The target is a heavy metal-responsive transcriptional regulator from a Chloroflexota bacterium.

Target sequence: MSKPRDRLRIGDVARESGVSVKALRYYETLGLVSPSGRTEAGYRLYSDDSLDRLRFVHQAQALGLPLRDIGEIIRIREGGRTPCEHVRGLVARQITALDAKVEQLDDLRRRLVALQSSLQQSDNGQLAAGIICPCLQAESEHSSVNGQHRAEPGLARHWTGRGPSTVTA

Starting binder sequence: DPFYELQMEMALEAEDIETFQLWALFWAEENGVFADDDNYDASIEENMKKIEKWLKKNPKENPKLLIAFEQYKEQKKLKKKKAKKAQ

All structures and changes in binding described here are a computer model's predictions, not experimental observations.

## Step 1: Position 22

Leu22, in the binder's second helix, lies against the target's Tyr26, Tyr27, Gln61 and Leu67. What happens when Leu22Ala cuts it back to a methyl group?

Predicted affinity is higher, and this variant becomes the working design. Ala22 touches only the target's Tyr26, while the binder's Met10 gains contact with the target's Ala97. A small side chain may let the helix sit more comfortably, even though it touches less.

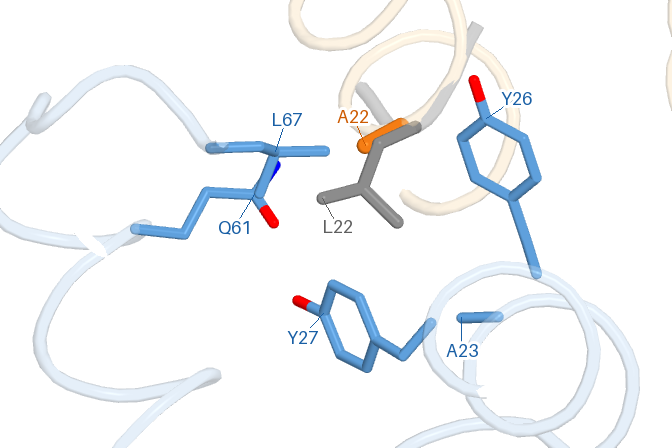
Leu22Ala, with the old side chain in gray, the new one in orange, and target residues including Tyr26, Tyr27, Gln61 and Leu67 in blue. Dashes in these pictures mark polar contacts in a single prediction; some don't hold up in repeat predictions, and the text doesn't count them.

## Step 2: A charge at position 22

The binder's Ala22 now rests on the target's Tyr26. How does Ala22Glu fare?

Computed binding goes down sharply, so alanine stays. Glu22 reaches the target's Leu67 and hydrogen-bonds to its backbone, but the binder shifts and its Thr19 and Gln21 lose their hydrogen bonds to the target's Leu67 and Tyr26, respectively. The long, charged side chain seems to displace its neighbors.

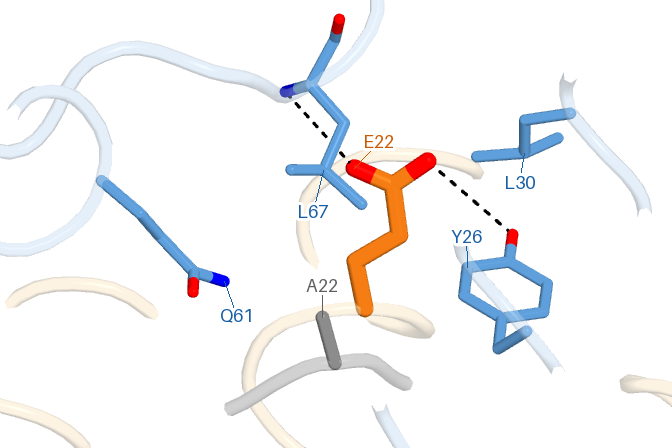
Ala22Glu beside the target's Tyr26, Leu30, Gln61 and Leu67.

## Step 3: The first helix and the loops

In the binder's first helix, Phe3 has no lasting contact and Gln7 grazes the target around Gly64. In its loops, Tyr40 leans on the target's Val21 and Pro59 has no regular partner. What do Phe3Tyr, Gln7Met, Tyr40Asp and Pro59Ala do together?

The set is predicted to be helpful, and all four are kept. In an adjusted pose, Met7 settles on the target's Gly64, and Ala22 reaches its Leu67. Asp40 still touches the target's Val21 and makes a backbone hydrogen bond to its Arg25. Tyr3 and Ala59 form no stable contacts, so Met7 and Asp40 are likelier contributors, though neither is tested alone.

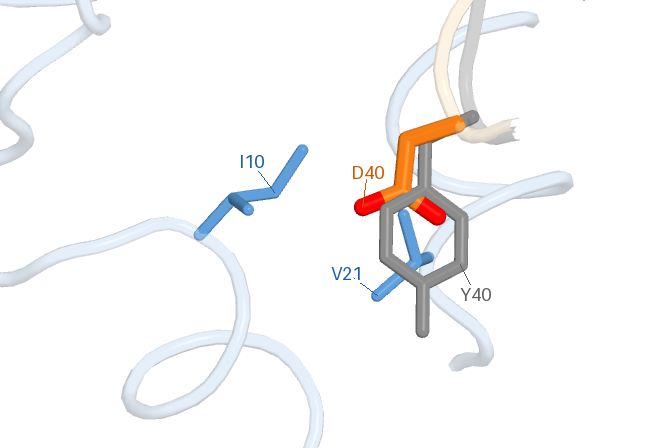
Tyr40Asp with the target's Ile10 and Val21.

## Step 4: Four polar residues

The binder's Glu13 forms a salt bridge with the target's Lys101, Glu29 touches the target's Ser20, and Asn47 hydrogen-bonds to the target's Lys22 from the third helix. Lys64, in the binder's fourth helix, has no consistent partner. What follows from Glu13Phe, Glu29Ile, Asn47Gln and Lys64Ala?

Predicted affinity is much lower, and the set is dropped. The binder cannot be placed reliably, so its new contacts are unknown. Disrupted pairing with the target's lysines is one possible cause.

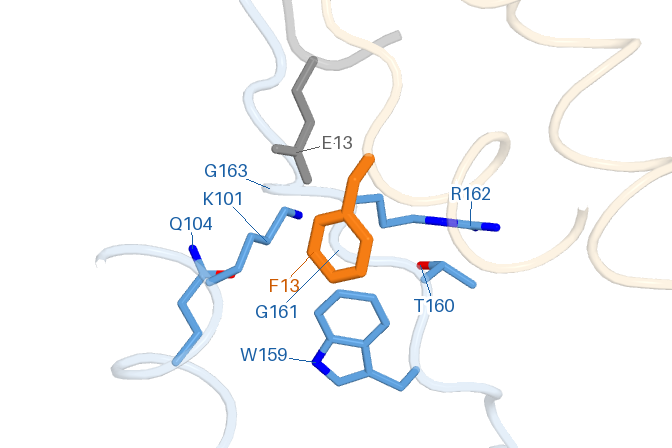
Glu13Phe, with the variant overlaid on the earlier pose, near target residues including Lys101, Gln104 and Trp159.

## Step 5: Aromatics and a longer acid

In the binder's loops, Asp16 pairs with the target's Arg68, while Phe34 and Asp37 lie against the target's Lys22, Asp37 through a salt bridge as well. Gln71, in the fourth helix, makes no persistent contact. Where do Asp16Glu, Phe34Trp, Asp37Trp and Gln71Tyr lead?

Computed binding goes down, and none is kept. Glu16 and Trp34 retain their partners, and Tyr71 reaches the target's His158 and Trp159. However, the pose moves, Trp37 lets go of the target's Lys22, and Met7 leaves the target's Gly64. These losses may outweigh the gains.

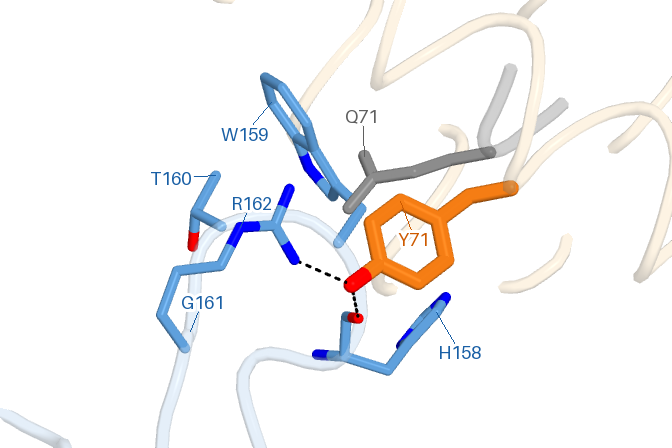
Gln71Tyr alongside the target's stretch from His158 to Arg162.

## Step 6: A base at position 71

The binder's Gln71 has no regular contact with the target. Does a positive charge, through Gln71Lys, matter?

Predicted affinity is about the same, and the working design keeps glutamine. Lys71 finds no lasting partner either, suggesting that this position lies outside the main interface.

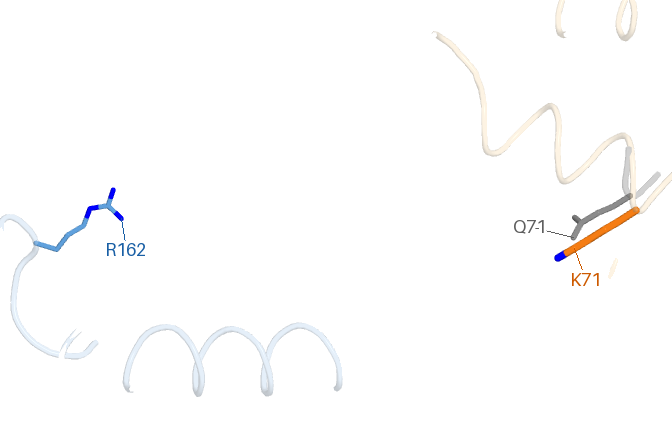
Gln71Lys with the target's Arg162.

## Step 7: An acid at position 71

What about giving that same unpartnered glutamine a negative charge, with Gln71Glu?

The substitution is predicted to be harmless but brings no clear gain, so it is not adopted. The pose shifts, yet Glu71 remains unengaged. Charge of either sign appears to matter little here.

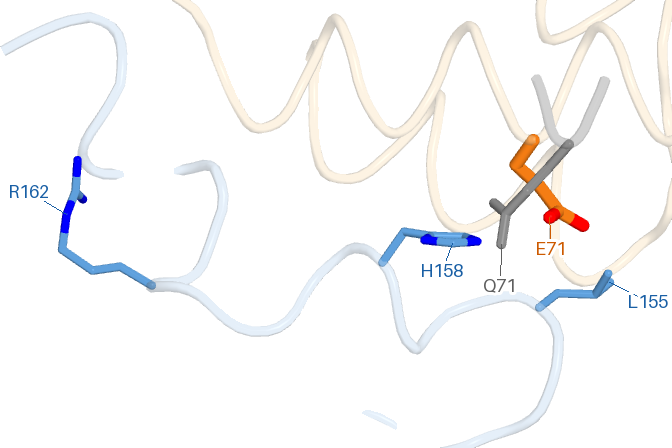
Gln71Glu with the target's Leu155, His158 and Arg162.

## Step 8: A tyrosine and three leucines

On the binder's second helix, Trp23 covers the target's Gln61 and Ala62, and Phe26 meets the target's Ala23, Tyr27, His58 and Gln61. Asn47 hydrogen-bonds to the target's Lys22, and Gln71 is free. How do Trp23Tyr, Phe26Leu, Asn47Leu and Gln71Leu perform?

Together they are predicted to be very harmful, and are discarded. Tyr23 hydrogen-bonds to the target's backbone at Gln61 and Gly64, while Leu26 keeps only the target's His58 and Gln61. Leu47 still touches the target's Lys22 but cannot hydrogen-bond through its side chain, and the binder's Asn39 loses its bond to that lysine too. A less satisfied lysine may be part of the cost.

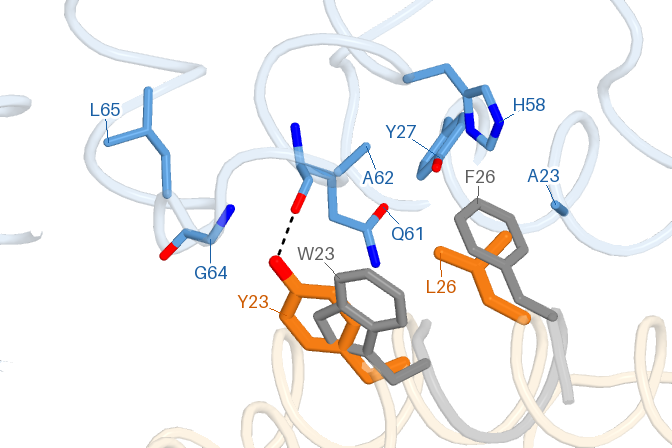
Phe26Leu and Trp23Tyr among target residues including Tyr27, His58, Gln61 and Gly64.

## Step 9: An amide at position 16

The binder's loop residue Asp16 forms a salt bridge with the target's Arg68. What if Asp16Asn keeps the shape but removes the charge?

Predicted affinity is lower, so aspartate remains. Asn16 only brushes the target's Pro66 and Arg68. As the binder moves, its Asp38 replaces Asp37 at the target's Lys22, and its Lys50 comes close to that like charge. The acid at position 16 probably helps hold this pose.

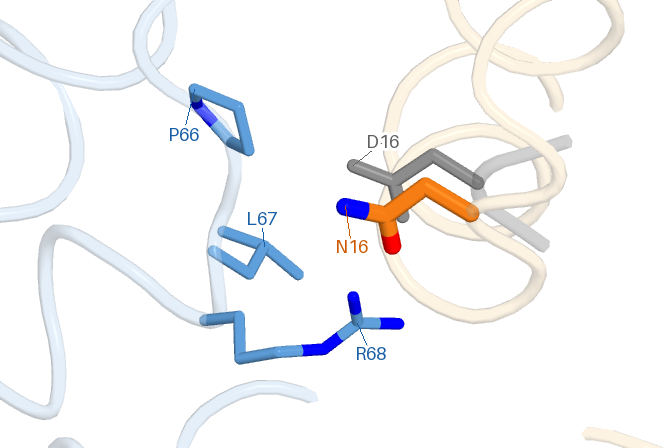
Asp16Asn near the target's Pro66, Leu67 and Arg68.

## Step 10: Position 44

Ile44, in the binder's third helix, sits against the target's Tyr26. What does the polar substitution Ile44Gln do?

Computed binding is essentially unchanged, and isoleucine stays. Gln44 lies on the same ring, so either side chain apparently supplies enough surface. Elsewhere, the binder's Glu18 and Glu29 gain hydrogen bonds while its Asp37 loses some packing.

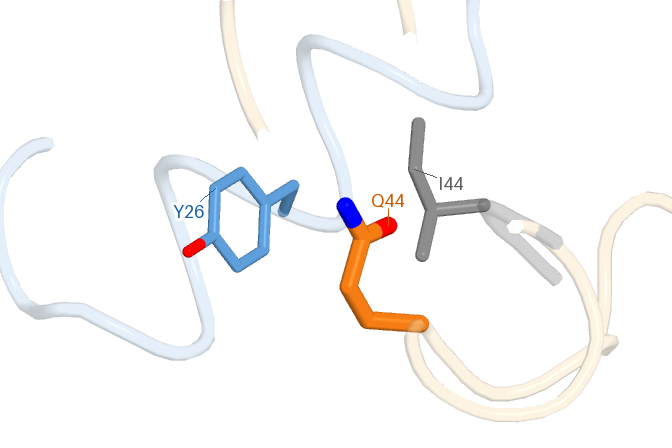
Ile44Gln next to the target's Tyr26.

## Step 11: Two prolines and two polar residues

The binder's Glu9 has no steady partner at this stage. Its Asp16 pairs with the target's Arg68, Glu18 touches the target's Leu30, and Trp23 covers the target's Gln61 and Ala62. What comes of Glu9Ser, Asp16Pro, Glu18Pro and Trp23Gln?

Computed binding goes down steeply, leaving the working design as it is. Pro18 and Gln23 hydrogen-bond to the target's Tyr26 and Gln61, respectively, but Pro16 has no salt bridge and the tryptophan's broad packing is gone. Those losses, or the prolines' constraints on the backbone, could be responsible.

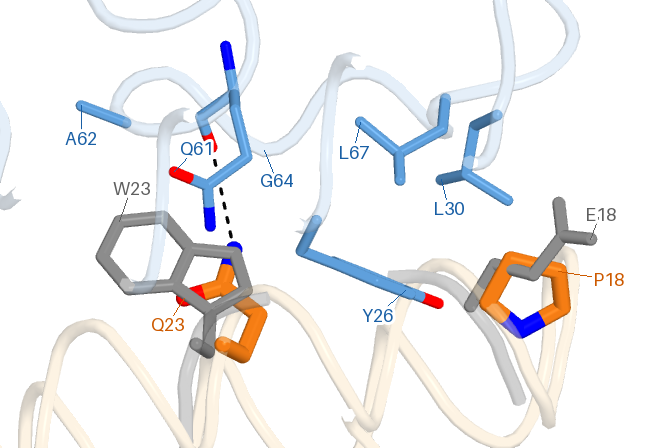
Glu18Pro and Trp23Gln with target residues including Tyr26, Leu30, Gln61 and Ala62.

## Step 12: Position 26

The binder's Phe26 contacts the target's Ala23, Tyr27, His58 and Gln61. What happens when Phe26Asp trades the ring for a short acid?

Computed binding goes up, and Asp26 joins the working design. It hydrogen-bonds to the target's His58 and Gln61. Both can donate hydrogen bonds, so a carboxylate plausibly suits them better than a nonpolar ring does.

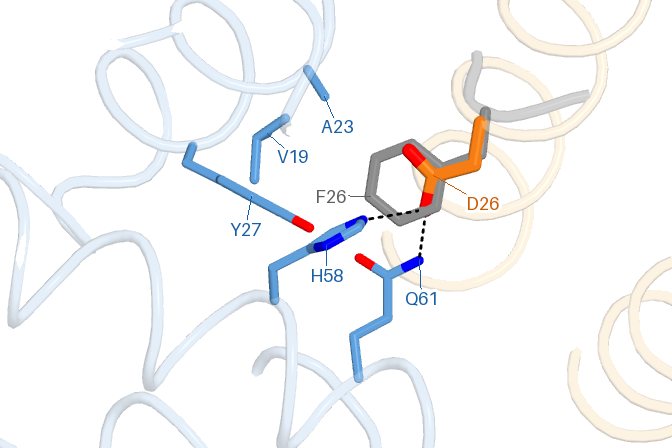
Phe26Asp with the target's Val19, Ala23, Tyr27, His58 and Gln61.

## Step 13: Leucine at position 22

The binder's Ala22 now touches the target's Tyr26 and Leu67. With Asp26 one helical turn away, how does Ala22Leu fare?

Restoring leucine is predicted to be harmful, so alanine stays. Leu22 regains its original contacts, but the binder shifts: its Leu6 and Glu9 leave the target's Lys101, and its Met7 leaves the target's Gly64. Alanine has now outperformed leucine in two backgrounds, as well as glutamate, suggesting that bulk here costs contacts elsewhere.

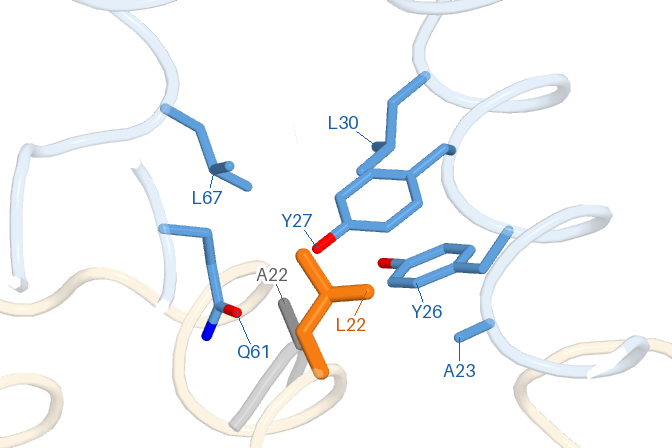
Ala22Leu among target residues including Tyr26, Tyr27, Gln61 and Leu67.

## Step 14: Position 29

Glu29, on the binder's second helix, rests against the target's Ser20. Does shortening it by one carbon, with Glu29Asp, make a difference?

Predicted affinity is lower, and glutamate is retained. Asp29 still touches the serine, but the pose changes and the binder's Asp26 loses its hydrogen bond to the target's His58. The longer side chain may allow both contacts at once.

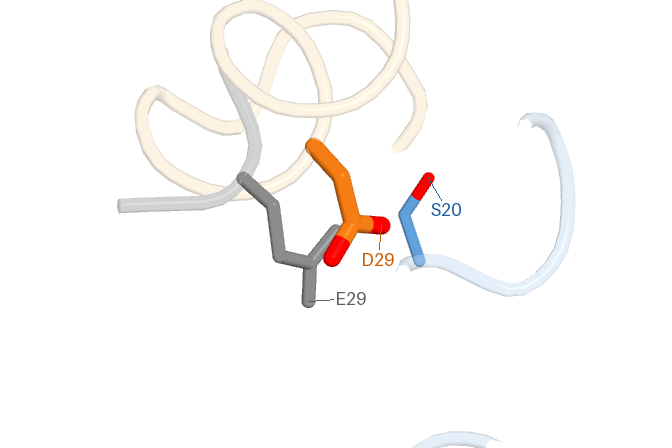
Glu29Asp beside the target's Ser20.

## Step 15: The second and fourth helices

The binder's Thr19 touches the target's Pro66 and hydrogen-bonds to its Leu67 backbone. Trp23 covers the target's Gln61 and Ala62, Asp26 bonds to the target's His58 and Gln61, and the binder's Tyr72 has no lasting contact. What is the effect of Thr19Asp, Trp23Tyr, Asp26Leu and Tyr72Phe?

The combination is predicted to be harmful and is set aside. Asp19 preserves threonine's contacts, and Tyr23 bonds to the target's Gln61 backbone. Leu26 lies against the target's Ala23 and His58 without hydrogen bonds, and Met7 slips off the target's Gly64. Losing Asp26 is a plausible cause, though it is not isolated.

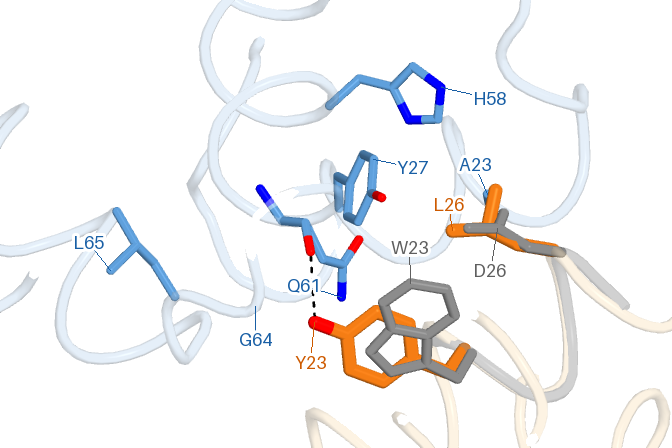
Trp23Tyr and Asp26Leu, with the old binder overlaid on the new pose, near target residues including Ala23, His58 and Gln61.

## Step 16: Three glutamates and an asparagine

The binder's Glu9 and Glu13 both form salt bridges with the target's Lys101. Its Glu18 touches the target's Leu30, and its Asn47 bonds to the target's Lys22. How do Glu9Asp, Glu13Gln, Glu18Ile and Asn47Gln turn out?

Predicted affinity is far lower, and none is carried forward. Asp9 keeps its salt bridge and Ile18 spreads over the target's Tyr26, Leu30 and Leu67. However, Gln13 and Gln47 hardly reach their lysines, and the binder's Asp26 loses its hydrogen bonds in the altered pose. Added nonpolar packing seems unable to replace these polar contacts.

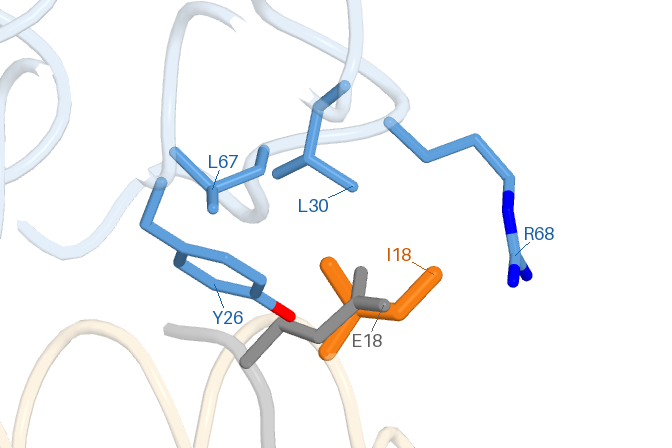
Glu18Ile with the target's Tyr26, Leu30, Leu67 and Arg68.

## Step 17: Position 6

Leu6, in the binder's first helix, lies against the target's Lys101. What does Leu6Asn, similar in size but polar, do?

Computed binding goes down a long way, so leucine stays. Asn6 makes no stable contact, and the binder's Met7, Glu9 and Met10 lose their contacts with the target's Gly64, Lys101 and Ala97, respectively. In the shifted pose, Asp26 bonds to the target's Ser20. Leucine probably anchors the first helix against the hydrocarbon part of the lysine.

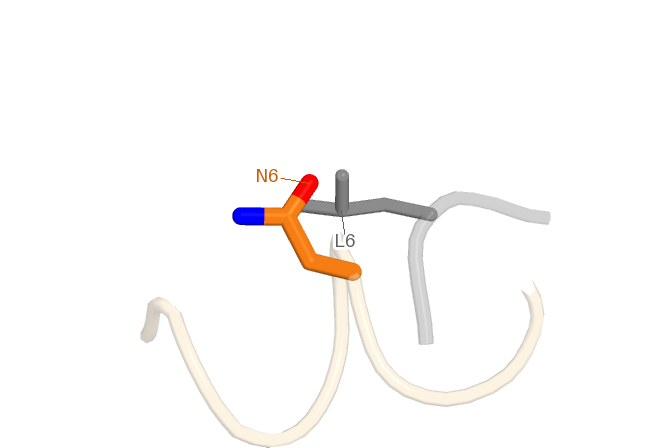
Leu6Asn, with the old binder overlaid on the new pose and no target residue near enough to draw.

## The resulting design

The best design carries Phe3Tyr, Gln7Met, Leu22Ala, Phe26Asp, Tyr40Asp and Pro59Ala. Its predicted affinity is much higher than the starting binder's, and its interface is modelled with confidence.

Final binder sequence: DPYYELMMEMALEAEDIETFQAWALDWAEENGVFADDDNDDASIEENMKKIEKWLKKNAKENPKLLIAFEQYKEQKKLKKKKAKKAQ

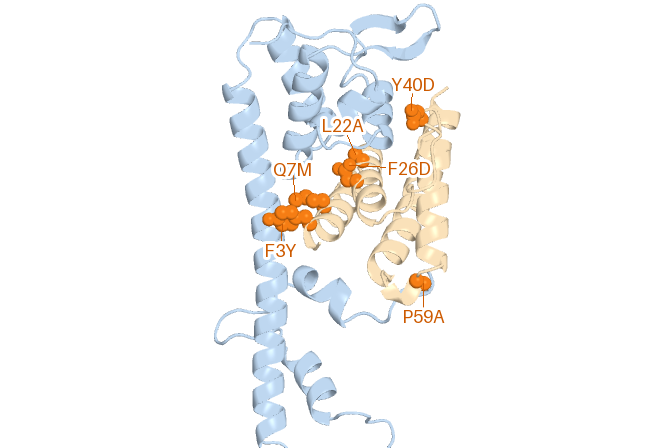
The whole final complex, with the target in pale blue, the binder in pale orange and side chains that differ from the start as orange spheres.

On the binder's second helix, the predictions favor a small residue at position 22, a short acid at 26 facing the target's His58 and Gln61, and glutamate over aspartate at 29. On the first helix, they favor nonpolar Leu6 against the target's Lys101, with Glu9 and Glu13 pairing with its charge and Met7 and Met10 packing nearby.

The favored design also meets the target's Lys22 with Phe34, Asp37, Asn39 and Asn47, and the target's Arg25 with Asp40 and Asp41. Binder position 16 does better as aspartate than asparagine, although its salt bridge is not a steady feature of the final complex. The binder's Glu13, Trp23 and Asn47 seem worth keeping, but are only ever replaced in groups. Position 44 tolerates glutamine, and 71 either charge.

The predictions argue against bulk at binder position 22, a polar residue like asparagine at 6, and stripping polar partners from the target's lysines. Above all, they disfavor extra local contacts that come at the cost of moving the rest of the binder out of place.